Engineer: The binder covers an acidic loop and the adjoining helix surface of a phosphopantetheine-binding protein from Crossiella.

The target sequence is: MKHSCDPASVRAAFAAALGRDDFLDEESFFRVGGHSLLAVRVMKSISAAVGARLPVKLLFDHPSVVELSQAIENQLSAAGARP

The starting antibody Fv is: VH: QVQLQQSGPELVKPGVSVKISCKASGYTFTLHSMYWVKQRPGQGLEWIGWIFPGPGNTKYNEKFKGKATLTADTSSSTASMQLSSLTSEDSAVYFCARLDYSYRNYWGQGTSVTVSS VL: DIVLTQSPASLAVSLGQRATISCRASESKNLRSIRAMNWYQQKPGQPPKLLIYRASTLASGIPARFSGSGSRTDFTLTINPVEADDVATYYCQQRQQDPETFGSGTKLEIK

Structure prediction before any mutation:
Amino acid sequence: MKHSCDPASVRAAFAAALGRDDFLDEESFFRVGGHSLLAVRVMKSISAAVGARLPVKLLFDHPSVVELSQAIENQLSAAGARP
Amino acid sequence: QVQLQQSGPELVKPGVSVKISCKASGYTFTLHSMYWVKQRPGQGLEWIGWIFPGPGNTKYNEKFKGKATLTADTSSSTASMQLSSLTSEDSAVYFCARLDYSYRNYWGQGTSVTVSS
Amino acid sequence: DIVLTQSPASLAVSLGQRATISCRASESKNLRSIRAMNWYQQKPGQPPKLLIYRASTLASGIPARFSGSGSRTDFTLTINPVEADDVATYYCQQRQQDPETFGSGTKLEIK
């Protein structure tokens, strides 16, 4: 069965980096207090959780929980990666 | 299993303070905000504020600034709310809750506070 | 503050029929289209129970006879068919703008 990137896991990584969780899944990480150093921490955490190295560029290009989880899923599917 | 266990009922006189506790289990306490909600009999629900226990960040409904103080003890996974200078308007049931924007909600059982003359 | 006005304040519905509860958000200069609208069921002596989140998403473990709809400032909870276990008070909640606010409540009874 194809494993999807769980939006809840992405959201938890955002919240841990931001020190708050009162943001919508559609809001940009960078509009709710995120910056490039925190983005590195987020993507490191998610990469570890999914068992694949994910480029930090994904968060810059897809900066919300909704967008990033979909982009990660697309990347994992395109690479043929298995968790 | 996520559980939020609140402290027992309080019957107090006006002018004193009370502290309500909420012990969390079944999840990583430091990664989720703990919300506090007030419900007076026959009236709706009011958001008091939240605490994010890891860094200790808080946000308050302006109506409750100066009335409520939110704290968290990460070693015991316990969130607390202190209500100061109690009046009859503070008589209510108070809930702690984990209210994830994209997930399930988890609520404590409620703590009744009765301020009697 | 965004005021959520529920209507009706109470309703009585026969078993097996449809119940419809409305939640309308007040206008505000800074009001955006509300996406973070929740619905709760509350029975006496219990905490609220989440039914619907993000206006229309059914919460885990909630029967499909509950549904949510609406957008911007007008939202609806539908219960179809109504069962005896649905006797409760229902609240909407917006979580989009601070302070978060709850609706005035709608009491559902079986007639």

Analyst: All structures and binding outcomes here are model outputs, not measurements. H: and L: mark the binder's heavy and light chains, each numbered sequentially; unprefixed residues are the target's. The starting design is the incumbent until a trial beats it.

Engineer: H:Leu31 in CDR-H1 grazes Ala16, while H:Phe52 in CDR-H2 lies across Ala15, Gly19, Arg20 and Asp21. Does changing H:leucine 31 to isoleucine and H:phenylalanine 52 to serine reduce the binder's hold?

Analyst: Yes, the predicted hold is greatly reduced, and no reliable pose emerges. Serine probably cannot replace the ring's broad contact, though the changes come together.

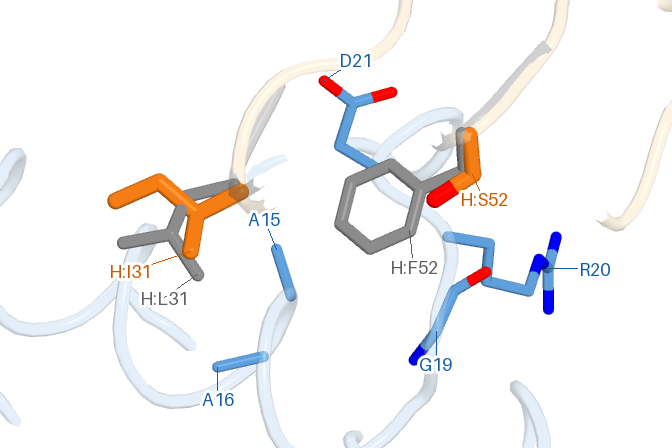
H:phenylalanine 52 to serine and H:leucine 31 to isoleucine are overlaid on the earlier pose, old side chains gray, new ones orange, and target Ala15, Ala16 and Gly19 to Asp21 blue. In every panel, a dashed line is a polar contact in that particular model; the description keeps to bonds found in a majority of the models.

Engineer: H:Tyr101 in CDR-H3 rests against Arg11, Asp22, Phe23 and Leu24. Does H:tyrosine 101 to tryptophan, with H:phenylalanine 52 to isoleucine, weaken binding?

Analyst: Yes, predicted binding falls sharply, with no dependable pose. Branched isoleucine may fit poorly where a flat ring lies, or tryptophan may be too bulky.

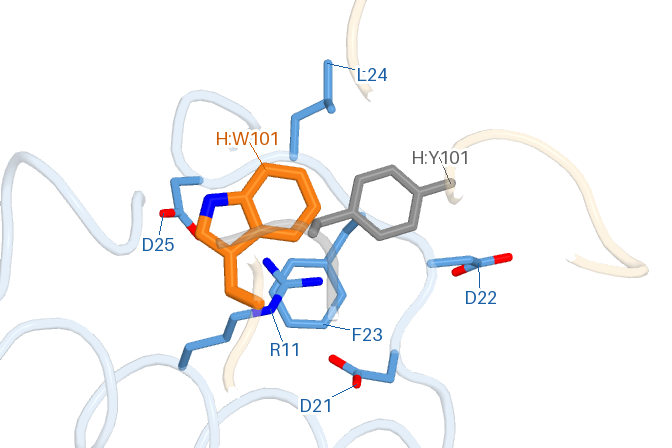
H:tyrosine 101 to tryptophan appears beside Arg11 and Asp21 to Asp25.

Engineer: At those same sites, state how H:leucine 31 to isoleucine with H:tyrosine 101 to leucine alters the interaction.

Analyst: The modelled interaction is essentially unaltered, so the incumbent stays. H:Ile31 meets Ala16, H:Leu101 keeps Asp22, Phe23 and Leu24, and H:Tyr103 gains contact with Arg11 and a hydrogen bond to Asp25. Leucine apparently supplies enough nonpolar surface. Tolerance of H:Ile31 also points to the serine as the first trial's problem.

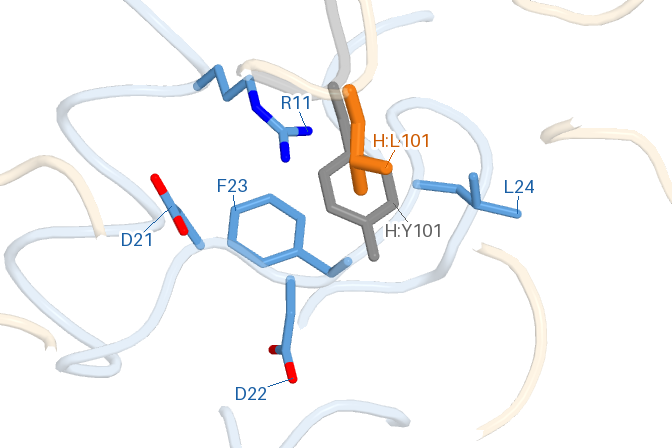
H:tyrosine 101 to leucine is shown with Arg11 and Asp21 to Leu24.

Engineer: Does H:tyrosine 101 to leucine weaken binding when paired with H:phenylalanine 52 to tryptophan, enlarging the ring over Gly19?

Analyst: Yes, heavily in the prediction, leaving no trustworthy pose. Since H:Leu101 is tolerated in the previous trial, tryptophan is the likely cause, perhaps too large for this spot.

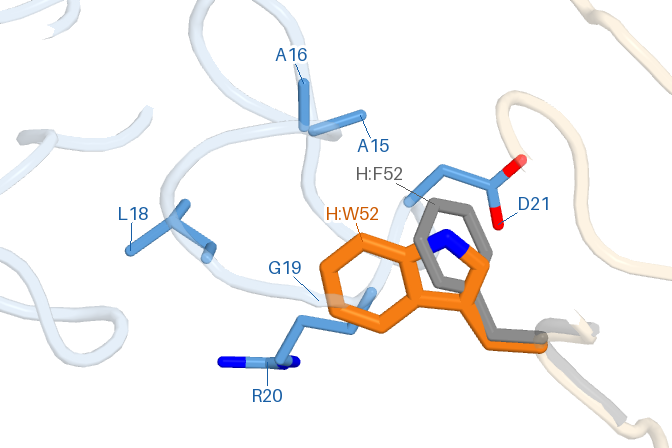
H:phenylalanine 52 to tryptophan is overlaid on the earlier pose near Ala15, Gly19, Arg20 and Asp21.

Engineer: L:Leu31 in CDR-L1 makes no lasting target contact. Does L:leucine 31 to arginine weaken binding?

Analyst: No, predicted binding looks unaffected. Arginine finds no steady partner either, and the change is not kept.

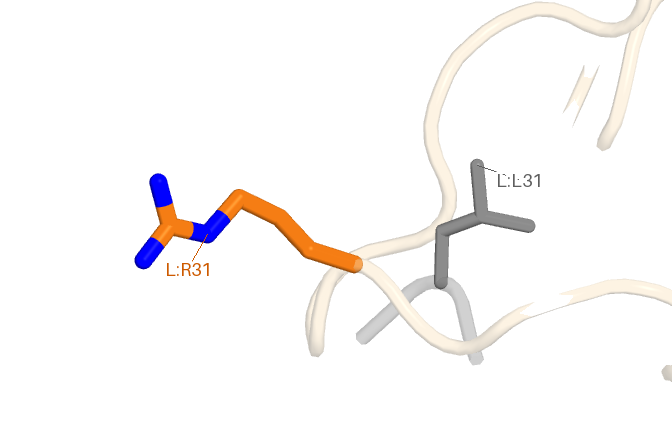
L:leucine 31 to arginine is shown in the new pose, with no target residue close enough to draw.

Engineer: State how H:tyrosine 101 to arginine alone, at the site touching Arg11 and Asp22 to Leu24, alters the interaction.

Analyst: The computed interaction is diminished, and the pose becomes uncertain. Despite nearby acids, this site seems to prefer uncharged packing, and Arg11 may repel another arginine.

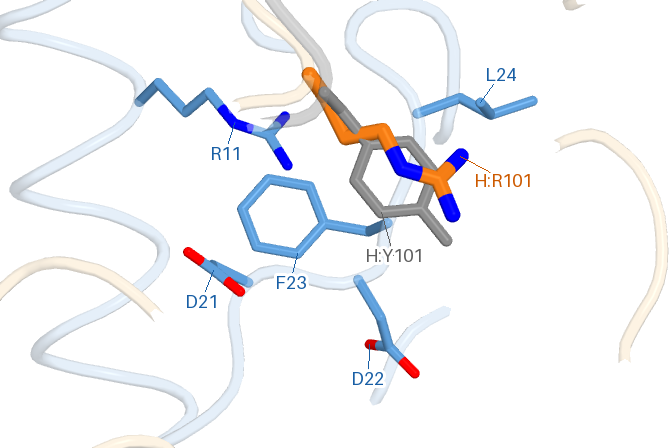
H:tyrosine 101 to arginine appears with Arg11 and Asp21 to Leu24.

Engineer: H:Ser33 in CDR-H1 hydrogen-bonds to Asp21 through backbone and side chain. H:Tyr103 in CDR-H3 touches Ala8 and bonds to its backbone. Do H:serine 33 to arginine and H:tyrosine 103 to aspartate reduce the hold?

Analyst: Yes, the expected hold is much reduced, without a credible pose. Arginine may crowd Asp21 where a small hydroxyl fits, or aspartate may be repelled by the acidic loop; the trial cannot separate them.

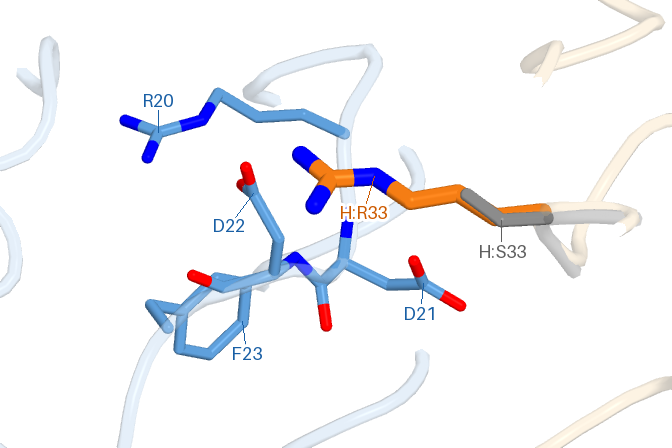
H:serine 33 to arginine is overlaid on the earlier pose beside Arg20 to Phe23.

Engineer: L:Asp98 in CDR-L3 sits near the likewise negative Asp22. Does L:aspartate 98 to tyrosine weaken binding?

Analyst: No, it strengthens predicted binding, and this becomes the incumbent. Tyrosine leans on Asp22 and hydrogen-bonds to it, plausibly turning repulsion into attraction. Meanwhile H:Lys59 loses both its salt bridge to Asp22 and its unfavorable closeness to Arg20.

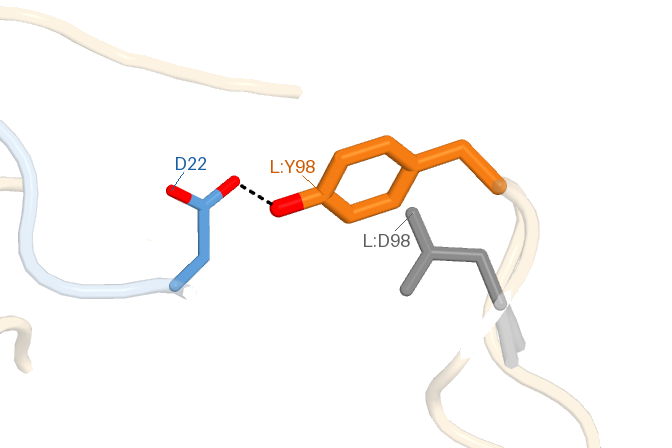
L:aspartate 98 to tyrosine is shown beside Asp22.

Engineer: With L:Tyr98 in place, L:Leu31 still lacks a steady contact. State how L:leucine 31 to arginine alters the interaction now.

Analyst: It leaves the modelled interaction about the same, presumably because arginine again stays off the target. The incumbent stands.

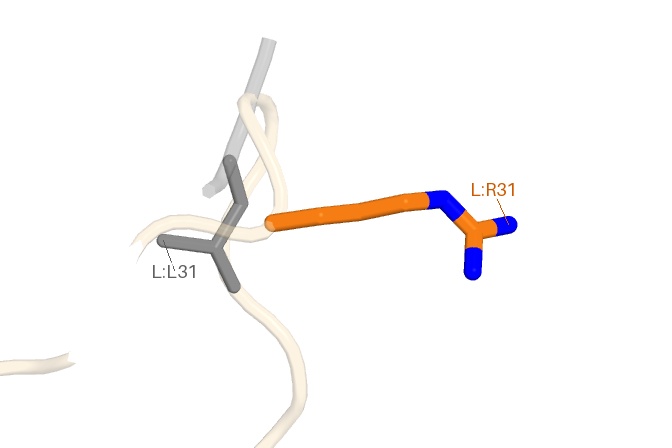
L:leucine 31 to arginine appears with no target residue in drawing range.

Engineer: H:Tyr35 in CDR-H1 only brushes Asp22. Does H:tyrosine 35 to isoleucine reduce the hold?

Analyst: Yes, the predicted hold drops steeply, and no convincing pose remains. So faint a contact does not explain that; the ring may support the neighboring binding loops.

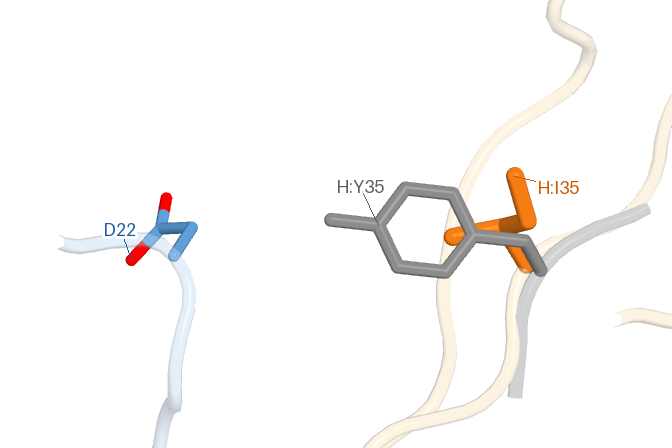
H:tyrosine 35 to isoleucine is overlaid on the earlier pose near Asp22.

Engineer: Does H:phenylalanine 52 to arginine, replacing the ring on Ala15 and Gly19 to Asp21, weaken binding?

Analyst: Yes, computed binding is far weaker, and the pose differs. Arginine forms salt bridges with Asp22 and Glu27 and bonds to the Asp22 backbone, but lies near positive Arg20. Those pairings apparently cannot repay the loss of phenylalanine's fit.

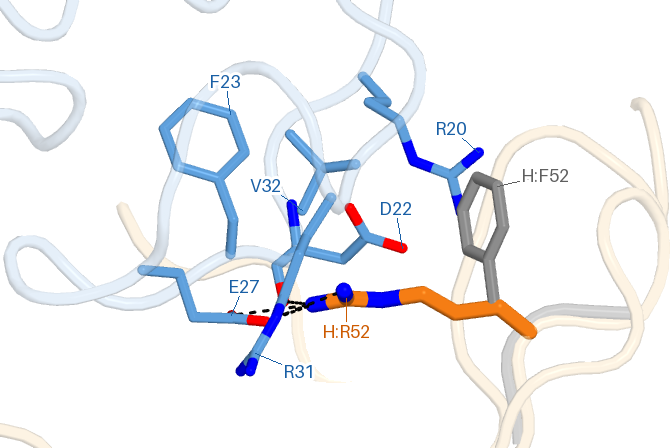
H:phenylalanine 52 to arginine is shown in the new pose with Arg20, Asp22, Phe23 and Glu27.

Engineer: L:Arg54 in CDR-L2 forms a salt bridge with Glu26. State how L:arginine 54 to glutamate alters the interaction.

Analyst: The predicted interaction is greatly diminished. Glutamate now sits near Glu26, so repulsion probably replaces attraction.

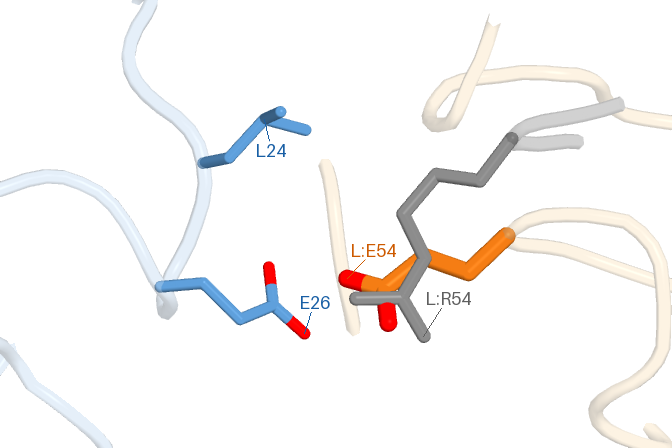
L:arginine 54 to glutamate appears beside Leu24 and Glu26.

Engineer: In the incumbent, neither L:Leu31 nor L:Ala36 in CDR-L1 touches the target steadily. Do L:leucine 31 to arginine and L:alanine 36 to leucine reduce the hold?

Analyst: No, the modelled hold becomes firmer, and both join the incumbent. L:Leu36 nestles against Leu24, while L:Arg31 stays unengaged. Because the arginine alone is neutral, the gain likely comes from leucine's longer hydrophobic reach.

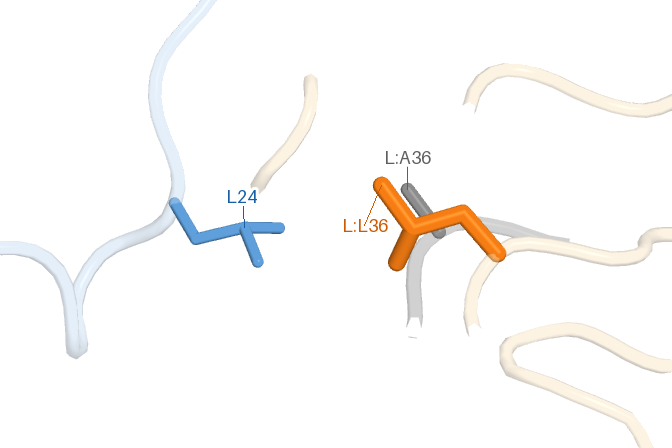
L:alanine 36 to leucine is shown with Leu24.

Engineer: H:Leu31 now rests on Ala16. Does H:leucine 31 to histidine weaken binding?

Analyst: No, predicted binding looks unaffected. Histidine touches Ala12 instead, seemingly trading one small helix contact for another. The incumbent keeps leucine.

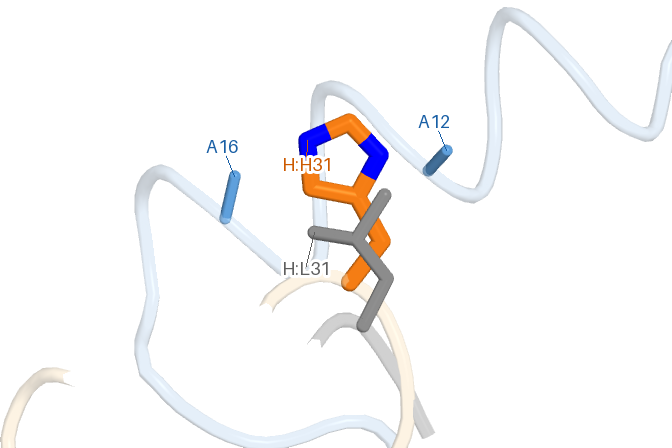
H:leucine 31 to histidine appears near Ala12 and Ala16.

Engineer: H:Pro55 in CDR-H2 skims Gly19, and H:Arg104 in CDR-H3 has no stable target contact. State how H:proline 55 to lysine with H:arginine 104 to glutamate alters the interaction.

Analyst: The computed interaction is enhanced, and both are carried forward. H:Lys55 lies against Gly19 and hydrogen-bonds to the Ala17 backbone, despite nearby Arg41. H:Glu104 finds no steady partner, while H:Phe52 loses its packing against Asp21, and L:Tyr98 against Asp22. Lysine's bond near the helix end may explain the gain, but neither change is tested alone.

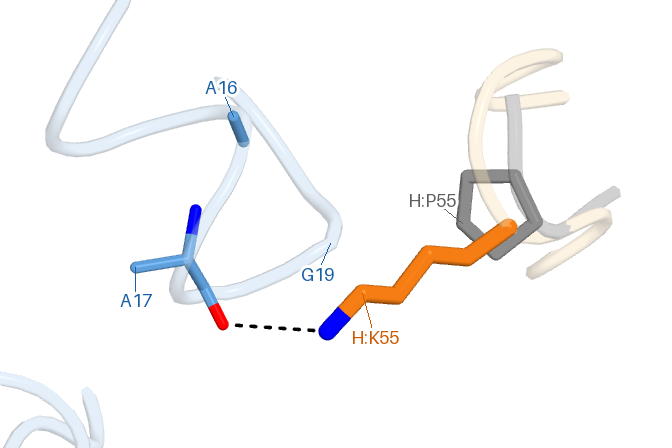
H:proline 55 to lysine is shown with Ala16, Ala17 and Gly19.

Engineer: H:Tyr103 now just grazes Leu24, and L:Arg35 in CDR-L1 has no consistent contact. Do H:tyrosine 103 to glutamate and L:arginine 35 to serine reduce the hold?

Analyst: No, the expected hold is about the same. Neither replacement engages the target, suggesting both positions are peripheral here, and neither is kept.

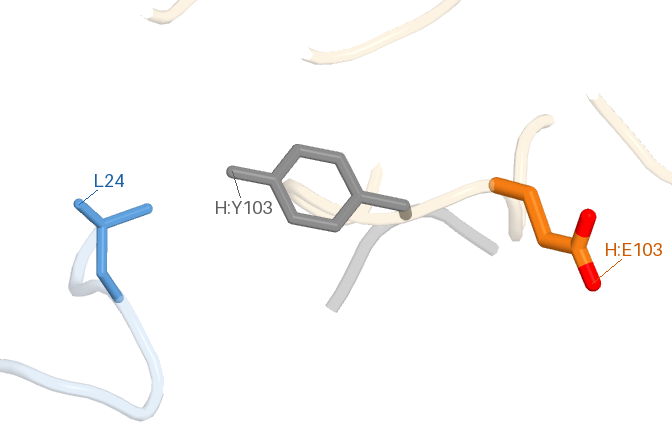
H:tyrosine 103 to glutamate appears with Leu24.

Engineer: Which design is best overall?

Analyst: The incumbent carrying H:Lys55, H:Glu104, L:Arg31, L:Leu36 and L:Tyr98. It is predicted to bind far better than the start, with a confidently modelled interface.

Its sequence is: VH: QVQLQQSGPELVKPGVSVKISCKASGYTFTLHSMYWVKQRPGQGLEWIGWIFPGKGNTKYNEKFKGKATLTADTSSSTASMQLSSLTSEDSAVYFCARLDYSYENYWGQGTSVTVSS VL: DIVLTQSPASLAVSLGQRATISCRASESKNRRSIRLMNWYQQKPGQPPKLLIYRASTLASGIPARFSGSGSRTDFTLTINPVEADDVATYYCQQRQQYPETFGSGTKLEIK

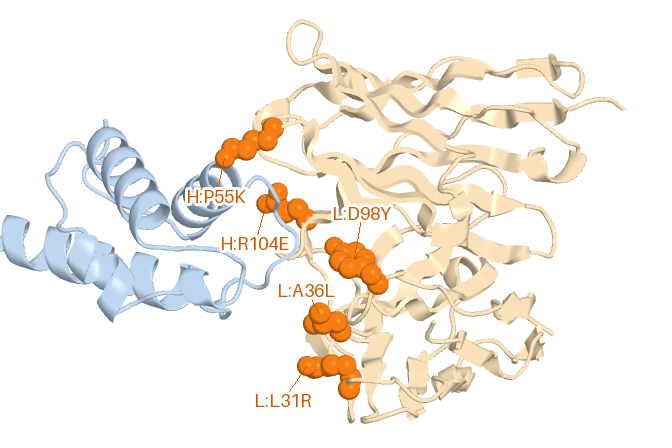
The final complex shows the target pale blue and the binder pale orange, with changed side chains as orange spheres.

Engineer: What does this target want from a binder?

Analyst: The predictions favor close packing along the loop from Gly19 to Leu24: phenylalanine at H:52, H:Trp50 against Arg20, tyrosine or leucine at H:101, and leucine at L:36. Around that core, they favor hydrogen-bond donors, with H:Ser33 for Asp21, L:Tyr98 for Asp22, and H:Asn57 and possibly H:Lys55 for exposed backbone. They also favor keeping positive L:Arg54 opposite Glu26, and H:Tyr35 despite its faint contact.

They disfavor acids facing Asp22 or Glu26, arginine at H:101, and every design tried that replaces H:Phe52; a bulky residue at H:33 is suspect too. Although the loop is acidic, added positive charge appears to be no substitute for fit.